# Side-chain swaps in a nanobody against a putative N-glycosylase/DNA lyase

## The target surface

The binder covers a patch of helices and loops on a putative N-glycosylase/DNA lyase from the Rhizobium/Agrobacterium group. A helix near the N-terminus presents acidic and aromatic side chains, while the loop that follows it and segments from much later in the chain make up the rest of the site.

Target sequence: MSSVRERLERAVVTIYSDVEERAFSVPVATEERLLWKEFSCCVLSSQVPYPLAVAAADAIDREDVLLSDPSDETEERLVSILSAPLNVDGSFRRYRFPASRGRQLAAARIAISDHTGTLGNLLKTNQDPVSLRLWFVKNTLGMGPKQASMFLRNCGVSYDLAVLDRHVLEFMTRMGLCSDTQSSISTMPAYYKRETTLRYYANNLGAAVGLIDWAIWIVMRMFNKTETGSF

Starting nanobody (VHH) sequence: DVQLQASGGGSVQAGGSLRLSCVASQNISTAKLMGWYRQVPGSQRERVALIESSYSVAAGSVEGRFTISRDNAKNSIYLQMNNLKPEDSAVYYCRARFSSDYWGQGTQVTVSS

Modelled complex:
Amino acid sequence: MSSVRERLERAVVTIYSDVEERAFSVPVATEERLLWKEFSCCVLSSQVPYPLAVAAADAIDREDVLLSDPSDETEERLVSILSAPLNVDGSFRRYRFPASRGRQLAAARIAISDHTGTLGNLLKTNQDPVSLRLWFVKNTLGMGPKQASMFLRNCGVSYDLAVLDRHVLEFMTRMGLCSDTQSSISTMPAYYKRETTLRYYANNLGAAVGLIDWAIWIVMRMFNKTETGSF
Amino acid sequence: DVQLQASGGGSVQAGGSLRLSCVASQNISTAKLMGWYRQVPGSQRERVALIESSYSVAAGSVEGRFTISRDNAKNSIYLQMNNLKPEDSAVYYCRARFSSDYWGQGTQVTVSS
């Protein structure tokens, strides 16, 4: 009889092929609208169920707020949009942190404007992925290590960064790759250490770390059944 | 369109080495994900190795005998295959993601015992 560990690993290896195919078929995002939509989704997903974060990012995108020149009204517009009911799969829900996230996105828009002008320009600077992630973590307060890693992966910029979400961290504990059960890691030194452990595991399976963590996330959501809708 | 030209296959005795090459028709510095795959007739393609800009990984099935590398100046990726075994016999394909997903035409590797 196969152990739970063995069954989970087999599922991850099986799903990995599908994740790899998606990575080859999805173009690298270069259009500023798509970059801001993904960026805002990553910021909005902090401590919020992913479907609600997507709905919030979509609402902001429809109003063109992040594509417009920043002004004294940018934060108020973002907070107003985030405070209104959002349609999530046919049900209306309220975003949990409209004031803080509106402030974070407004600040991020200004930081990008003052630095490279656009997200597209920043991503073209030919920096290595770790340096790009660090820039986002240091200069955009709503963008922790996980969110920055997810942004760069989802835009197709790099698959050498791990997205260490609670499902991935739970998998690592179940596989004996770490000894504690953490739901998040917020400092870069601790994030690097855990990412290095996962990268070693991925290398032994012949997989890219940024793609195998995606496969792990899918498998663990299915294993835990209905947990993804509860964030 | 991008064209990928795979070469360097051939026949070799078990324990031997081969180096496969894949030349792209455009600058590979814009390709974020590239790799080598292999296929035996009647089977699905199997991933052999992947490479990003500074990161690479090879499949567990090749057990550290193969190394993928890239040379942006020559618009090429390579697969160094050492200690070849008869089960490594296959058609080897390179793959690259630019704006779209592209495959090379393949190069035959035959390892005799």

Residues are numbered sequentially along each chain, without an antibody numbering scheme. All structures and effects on binding described here are computed rather than measured, and may be mistaken.

In the starting model, the nanobody's binding loops (CDR1, CDR2 and CDR3) gather around target Phe24. CDR2 also extends over target Ser158 to Asp160 and toward Asn203, and framework residues meet target Glu20. Each mutant is made from, and compared with, the best design so far, called the reference.

## CDR3 and CDR1 around target Phe24

Swapping Asp101 to Gly in CDR3 is predicted to be beneficial. The aspartate lies against target Phe24 but holds its negative charge close to that of target Glu21. Glycine removes the charge and forms a backbone-to-backbone hydrogen bond with Phe24. Relief of repulsion and a closer main-chain approach probably outweigh the packing lost between binder Arg47 and target Glu20. This mutant becomes the reference.

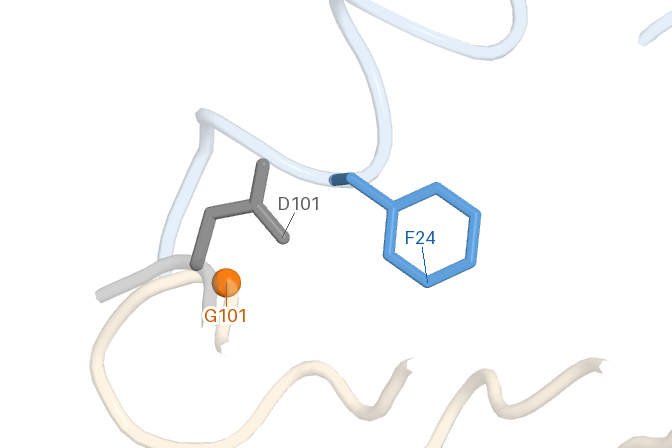
Binder Asp101 to Gly beside target Phe24, with the old side chain in gray, the new residue in orange and the target in blue. These views use one predicted model apiece and draw its polar contacts as dashes; some don't hold up in repeat predictions, and the text doesn't count them.

The CDR1 mutant Leu33 to Phe scores below the reference. Leucine rests against target Phe24 and Tyr159, and phenylalanine keeps both partners while also reaching Ala208 and Leu211. Elsewhere, however, binder Leu50 loses its contact with Phe24, and binder Arg97 its hydrogen bond to Tyr159. The larger ring seems to gain its contacts at its neighbors' expense, and leucine is retained.

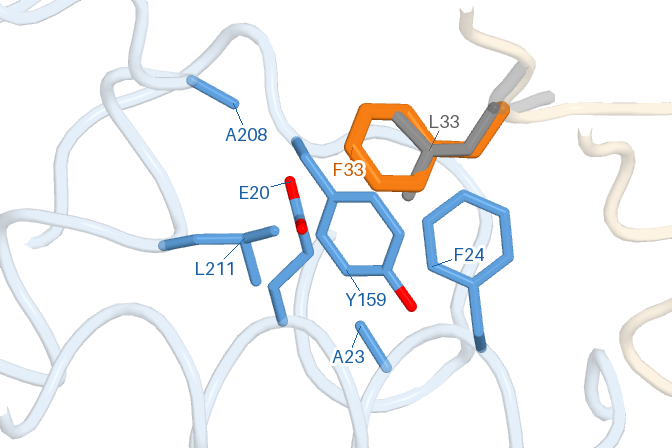
Binder Leu33 to Phe among target Phe24, Tyr159, Ala208 and Leu211.

With Arg97 to Tyr in CDR3, the modelled interaction gets much weaker. Arginine hydrogen-bonds to the target backbone at Ala23, Val26 and Gly156, as well as to Tyr159, and lies against Phe24, Val28 and Tyr159. The mutant cannot be placed reliably on the target, so its contacts are unknown. A likely cause is that a tyrosine hydroxyl cannot replace a guanidinium group, which donates hydrogen bonds in several directions.

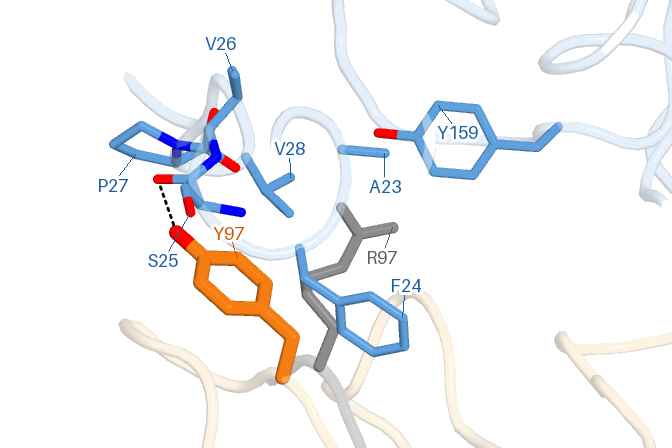
Binder Arg97 to Tyr, with target Ala23 through Val28 and Tyr159.

Arg95 to Phe, also in CDR3, is predicted to be strongly deleterious. This arginine forms a salt bridge with target Glu21 and leans on Phe24. A phenyl ring could in principle pack against Phe24, but it offers the glutamate no charged partner. No dependable binding arrangement emerges, and the reference is unchanged.

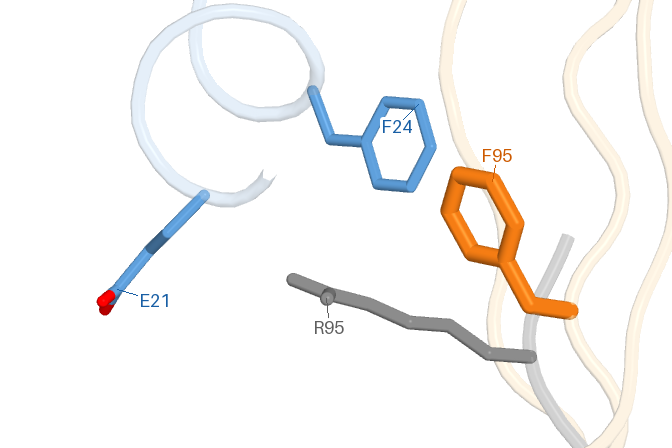
Binder Arg95 to Phe next to target Glu21 and Phe24.

## CDR1 and CDR2 along target Gly156 to Asp160

The CDR1 swaps Thr30 to Ser and Lys32 to Asn, made together, are expected to help. Position 30 has no lasting contact with the target in either form. Lys32 only grazes target Val28, Gly156 and Val157, whereas the shorter asparagine hydrogen-bonds to the backbone of Gly156. That bond is a plausible source of the gain, although neither swap is tested alone. The mutant becomes the reference even though binder Glu52 now sits near the like charge of target Asp160.

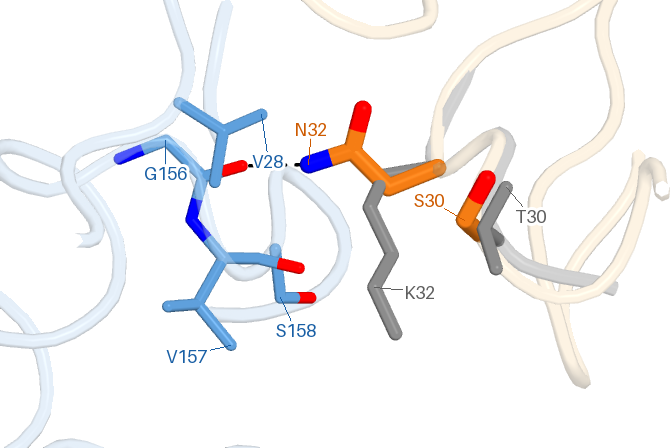
Binder Thr30 to Ser and Lys32 to Asn, with target Val28, Gly156, Val157 and Ser158.

In CDR2, Tyr55 to Ile is predicted to be roughly neutral. Tyrosine lies across target Asp160, Arg199 and Asn203, and hydrogen-bonds to Asn203 and the backbone of Ala207. Isoleucine keeps only the packing against Asp160. The lost contacts would suggest a penalty, so they may contribute little overall, perhaps because water can satisfy the same polar groups. The reference keeps tyrosine.

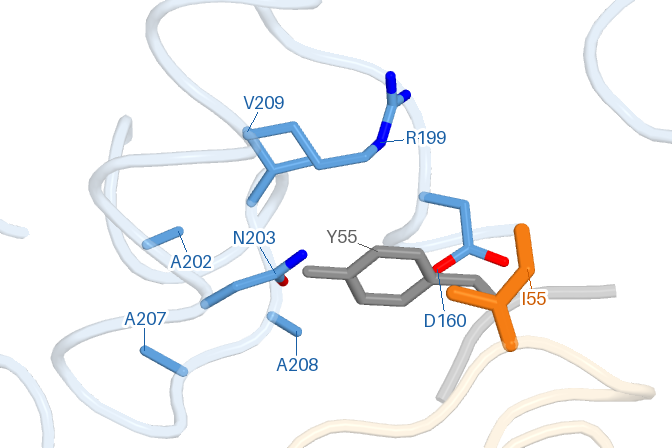
Binder Tyr55 to Ile near target Asp160, Arg199, Asn203 and Ala207.

## Side chains facing target Phe24 and Tyr159

The binder mutant Leu33 to Trp scores far below the reference. Leucine fits against target Phe24 and Tyr159, but with tryptophan the model finds no trustworthy placement for the nanobody. Taken with the phenylalanine mutant, this suggests a space of limited size, in which the penalty grows with the bulk of the ring.

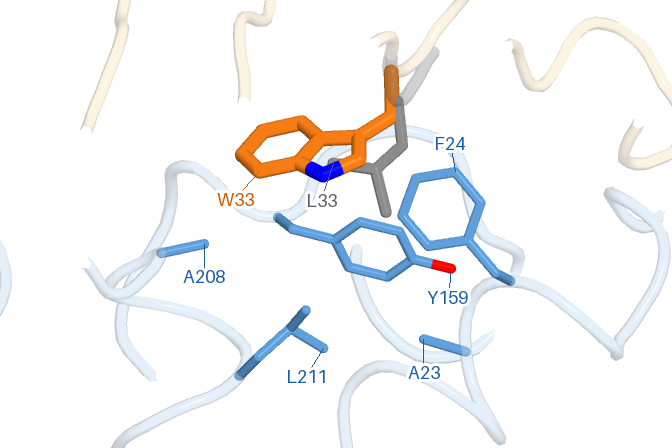
Binder Leu33 to Trp, with target Ala23, Phe24, Tyr159, Ala208 and Leu211.

Swapping binder Arg97 to Glu is expected to hurt severely. The mutant has no reliable docked structure to set against arginine's hydrogen bonds with target Ala23, Val26, Gly156 and Tyr159. A carboxylate cannot donate hydrogen bonds to backbone carbonyls, and it brings negative charge to an already acidic surface. Since uncharged tyrosine also fares badly, repulsion is unlikely to be the whole explanation.

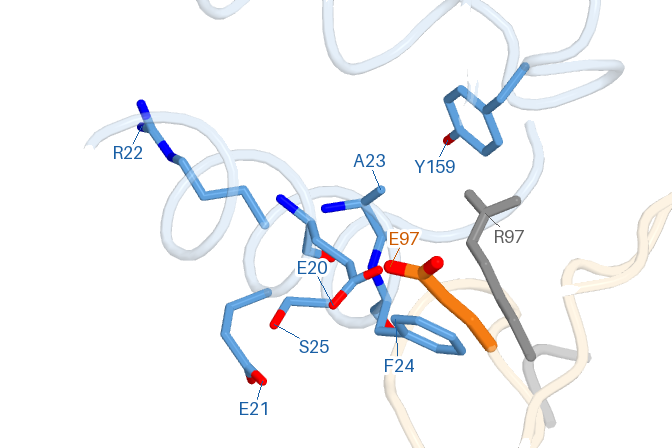
Binder Arg97 to Glu, laid onto the earlier design's pose, with target Glu20 through Ser25 and Tyr159.

## The rim of the interface

The CDR2 mutant Ala58 to Ser scores about level with the reference. Both side chains merely brush target Asn203 and Gly206, and the added hydroxyl finds no hydrogen-bond partner on the target. The position appears too peripheral for so small a change to matter, and alanine stays.

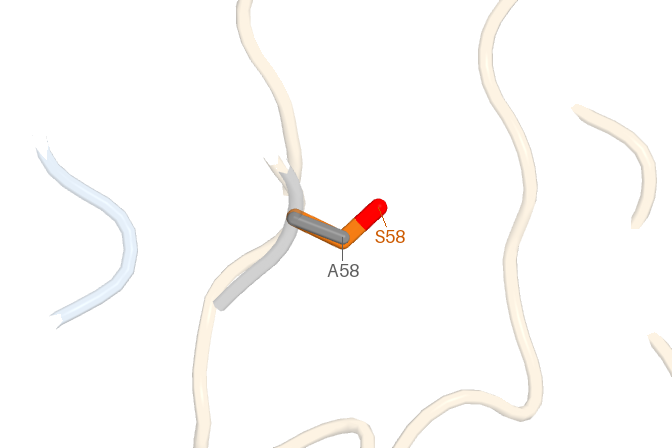
Binder Ala58 to Ser, with no target residue near enough to be drawn.

With Ala31 to Val in CDR1, the modelled interaction gets much stronger. Neither residue makes a persistent contact with the target, so direct interactions do not explain the result. The differences lie elsewhere: binder Leu33 gains packing against target Ala23, binder Tyr55 reaches target Ala208, and binder Glu52 no longer holds its charge close to target Asp160. The branched valine may shape CDR1 so that the whole binder seats better. This mutant becomes the reference.

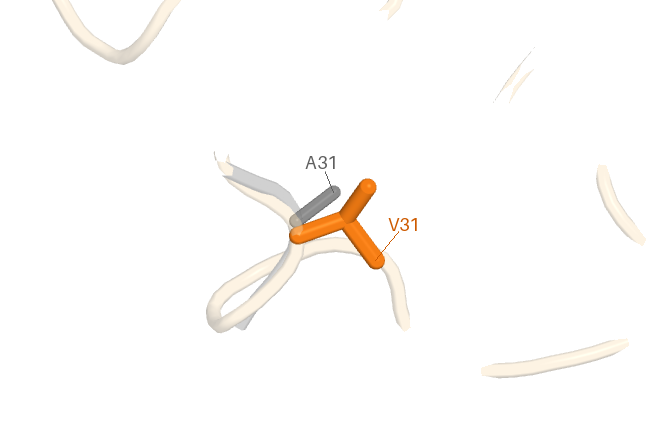
Binder Ala31 to Val, with no target residue within drawing distance.

## CDR3 and CDR2 against the helix bearing target Glu21 and Phe24

Combining Leu50 to Ile in CDR2 with Arg95 to Asp in CDR3 is predicted to be highly deleterious. In the reference, Leu50 contacts target Glu20 and Phe24, while Arg95 pairs with Glu21 and also touches Phe24. The mutant docks differently, with Ile50 against Phe24 and Tyr159 and Asp95 making no consistent target contact. Replacing the partner of Glu21 with another acid is a likely cause, but the effects of the swaps cannot be separated. Neither is carried forward.

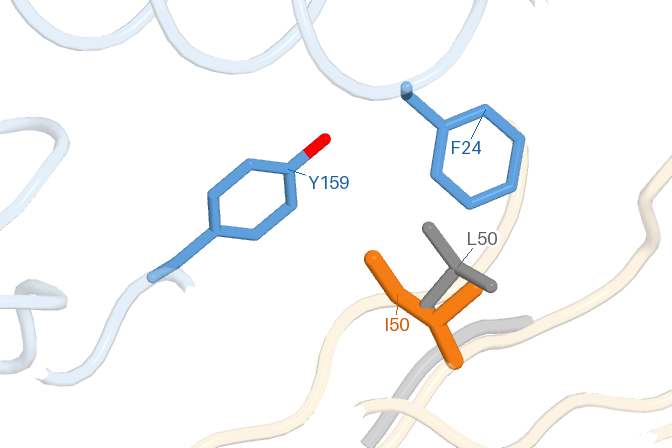
Binder Leu50 to Ile beside target Phe24 and Tyr159, with the old binder laid onto the new pose.

The CDR3 mutant carrying Arg97 to Thr and Ser99 to Arg scores far below the reference. Ser99 makes only glancing contact with target Pro27, whereas Arg97 links the backbone at Ala23 and Val26 to that at Gly156. The mutant's position on the target is uncertain. Threonine is probably too short to span these segments, and the new arginine does not rescue the design, though its own effect is unknown.

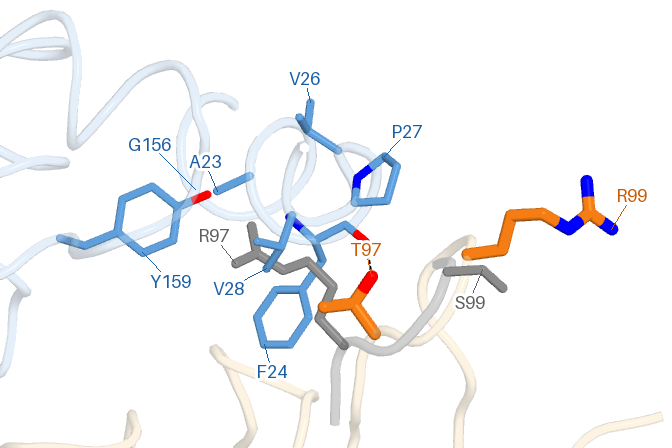
Binder Arg97 to Thr and Ser99 to Arg, with target Ala23, Phe24, Val26, Pro27, Gly156 and Tyr159.

Gly101 to Leu in CDR3 is expected to hurt greatly. Leucine packs against target Phe24, but glycine's backbone hydrogen bond to that residue disappears. The original aspartate likewise touches Phe24 without forming this bond. Because leucine is uncharged, the comparison suggests that glycine does more than remove repulsion: its small size or flexibility may let the main chains meet. Glycine is retained.

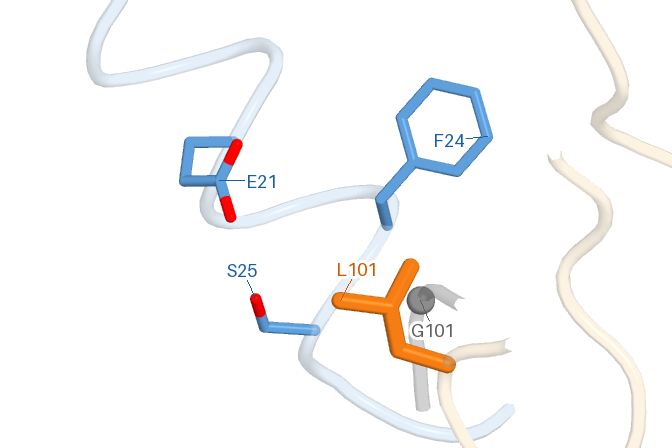
Binder Gly101 to Leu near target Glu21, Phe24 and Ser25.

On swapping binder Arg95 to Met, the modelled interaction gets far weaker. Methionine is long and flexible enough to imitate arginine's packing against target Phe24, but it cannot form the salt bridge to Glu21, and no convincing complex results. Every replacement tried at this position removes the positive charge, which points to the salt bridge as an important part of arginine's role.

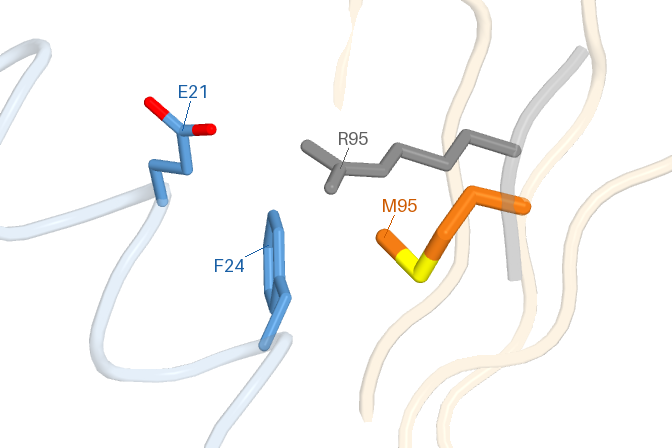
Binder Arg95 to Met beside target Glu21 and Phe24.

The binder swap Arg97 to Trp is predicted to be strongly deleterious. Tryptophan offers a broad face for target Phe24 and Tyr159, but its rigid ring and lone NH are unlikely to reproduce arginine's bonds to the target backbone. As with the other replacements here, the model does not settle on a reliable complex, and arginine stays.

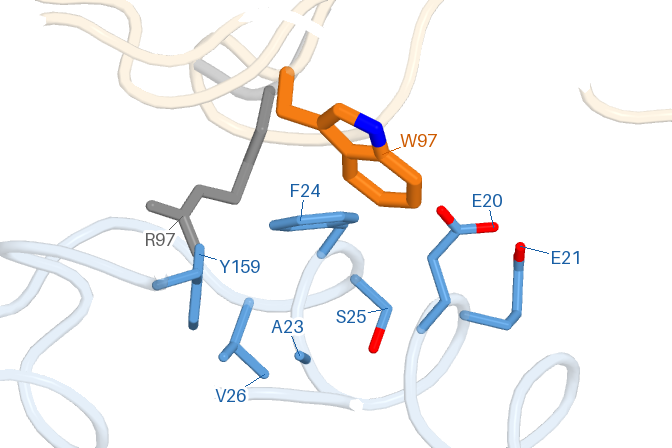
Binder Arg97 to Trp among target Ala23, Phe24, Val26 and Tyr159.

## The interface as a whole

The best design carries Thr30 to Ser, Ala31 to Val, Lys32 to Asn and Asp101 to Gly. It scores far above the starting nanobody, and its interface is predicted with confidence.

Final sequence: DVQLQASGGGSVQAGGSLRLSCVASQNISSVNLMGWYRQVPGSQRERVALIESSYSVAAGSVEGRFTISRDNAKNSIYLQMNNLKPEDSAVYYCRARFSSGYWGQGTQVTVSS

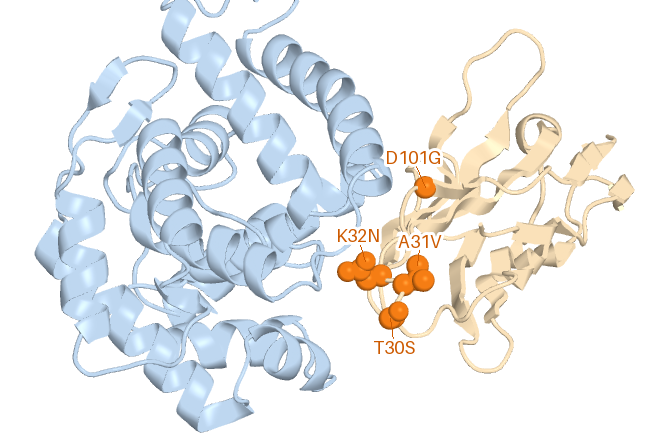
The final complex, with the target in pale blue, the binder in pale orange and the side chains that differ from the start as orange spheres.

The predictions favor a binder that surrounds target Phe24, pairs with the nearby glutamates and hydrogen-bonds to exposed target backbone. In CDR3, this means Arg95 for the salt bridge to target Glu21, Arg97 for the backbone of Ala23, Val26 and Gly156, and Gly101 for the main-chain bond to Phe24. In CDR1, they favor a moderately sized aliphatic side chain at Leu33, and Val31, which seems to act indirectly. Asn32, introduced together with Ser30, bonds to the backbone of target Gly156 and Val157 in the final model.

Binder Tyr37 and Arg47 engage target Glu20, and binder Glu52 bonds to the loop at target Ser158 to Asp160, but none of these binder positions is varied. Binder positions 55 and 58 each tolerate the swap tried. The predictions argue against aromatic bulk at binder position 33, an acidic or bulky residue at 101, and trading away Arg95 or Arg97, even for a side chain that promises more hydrophobic contact.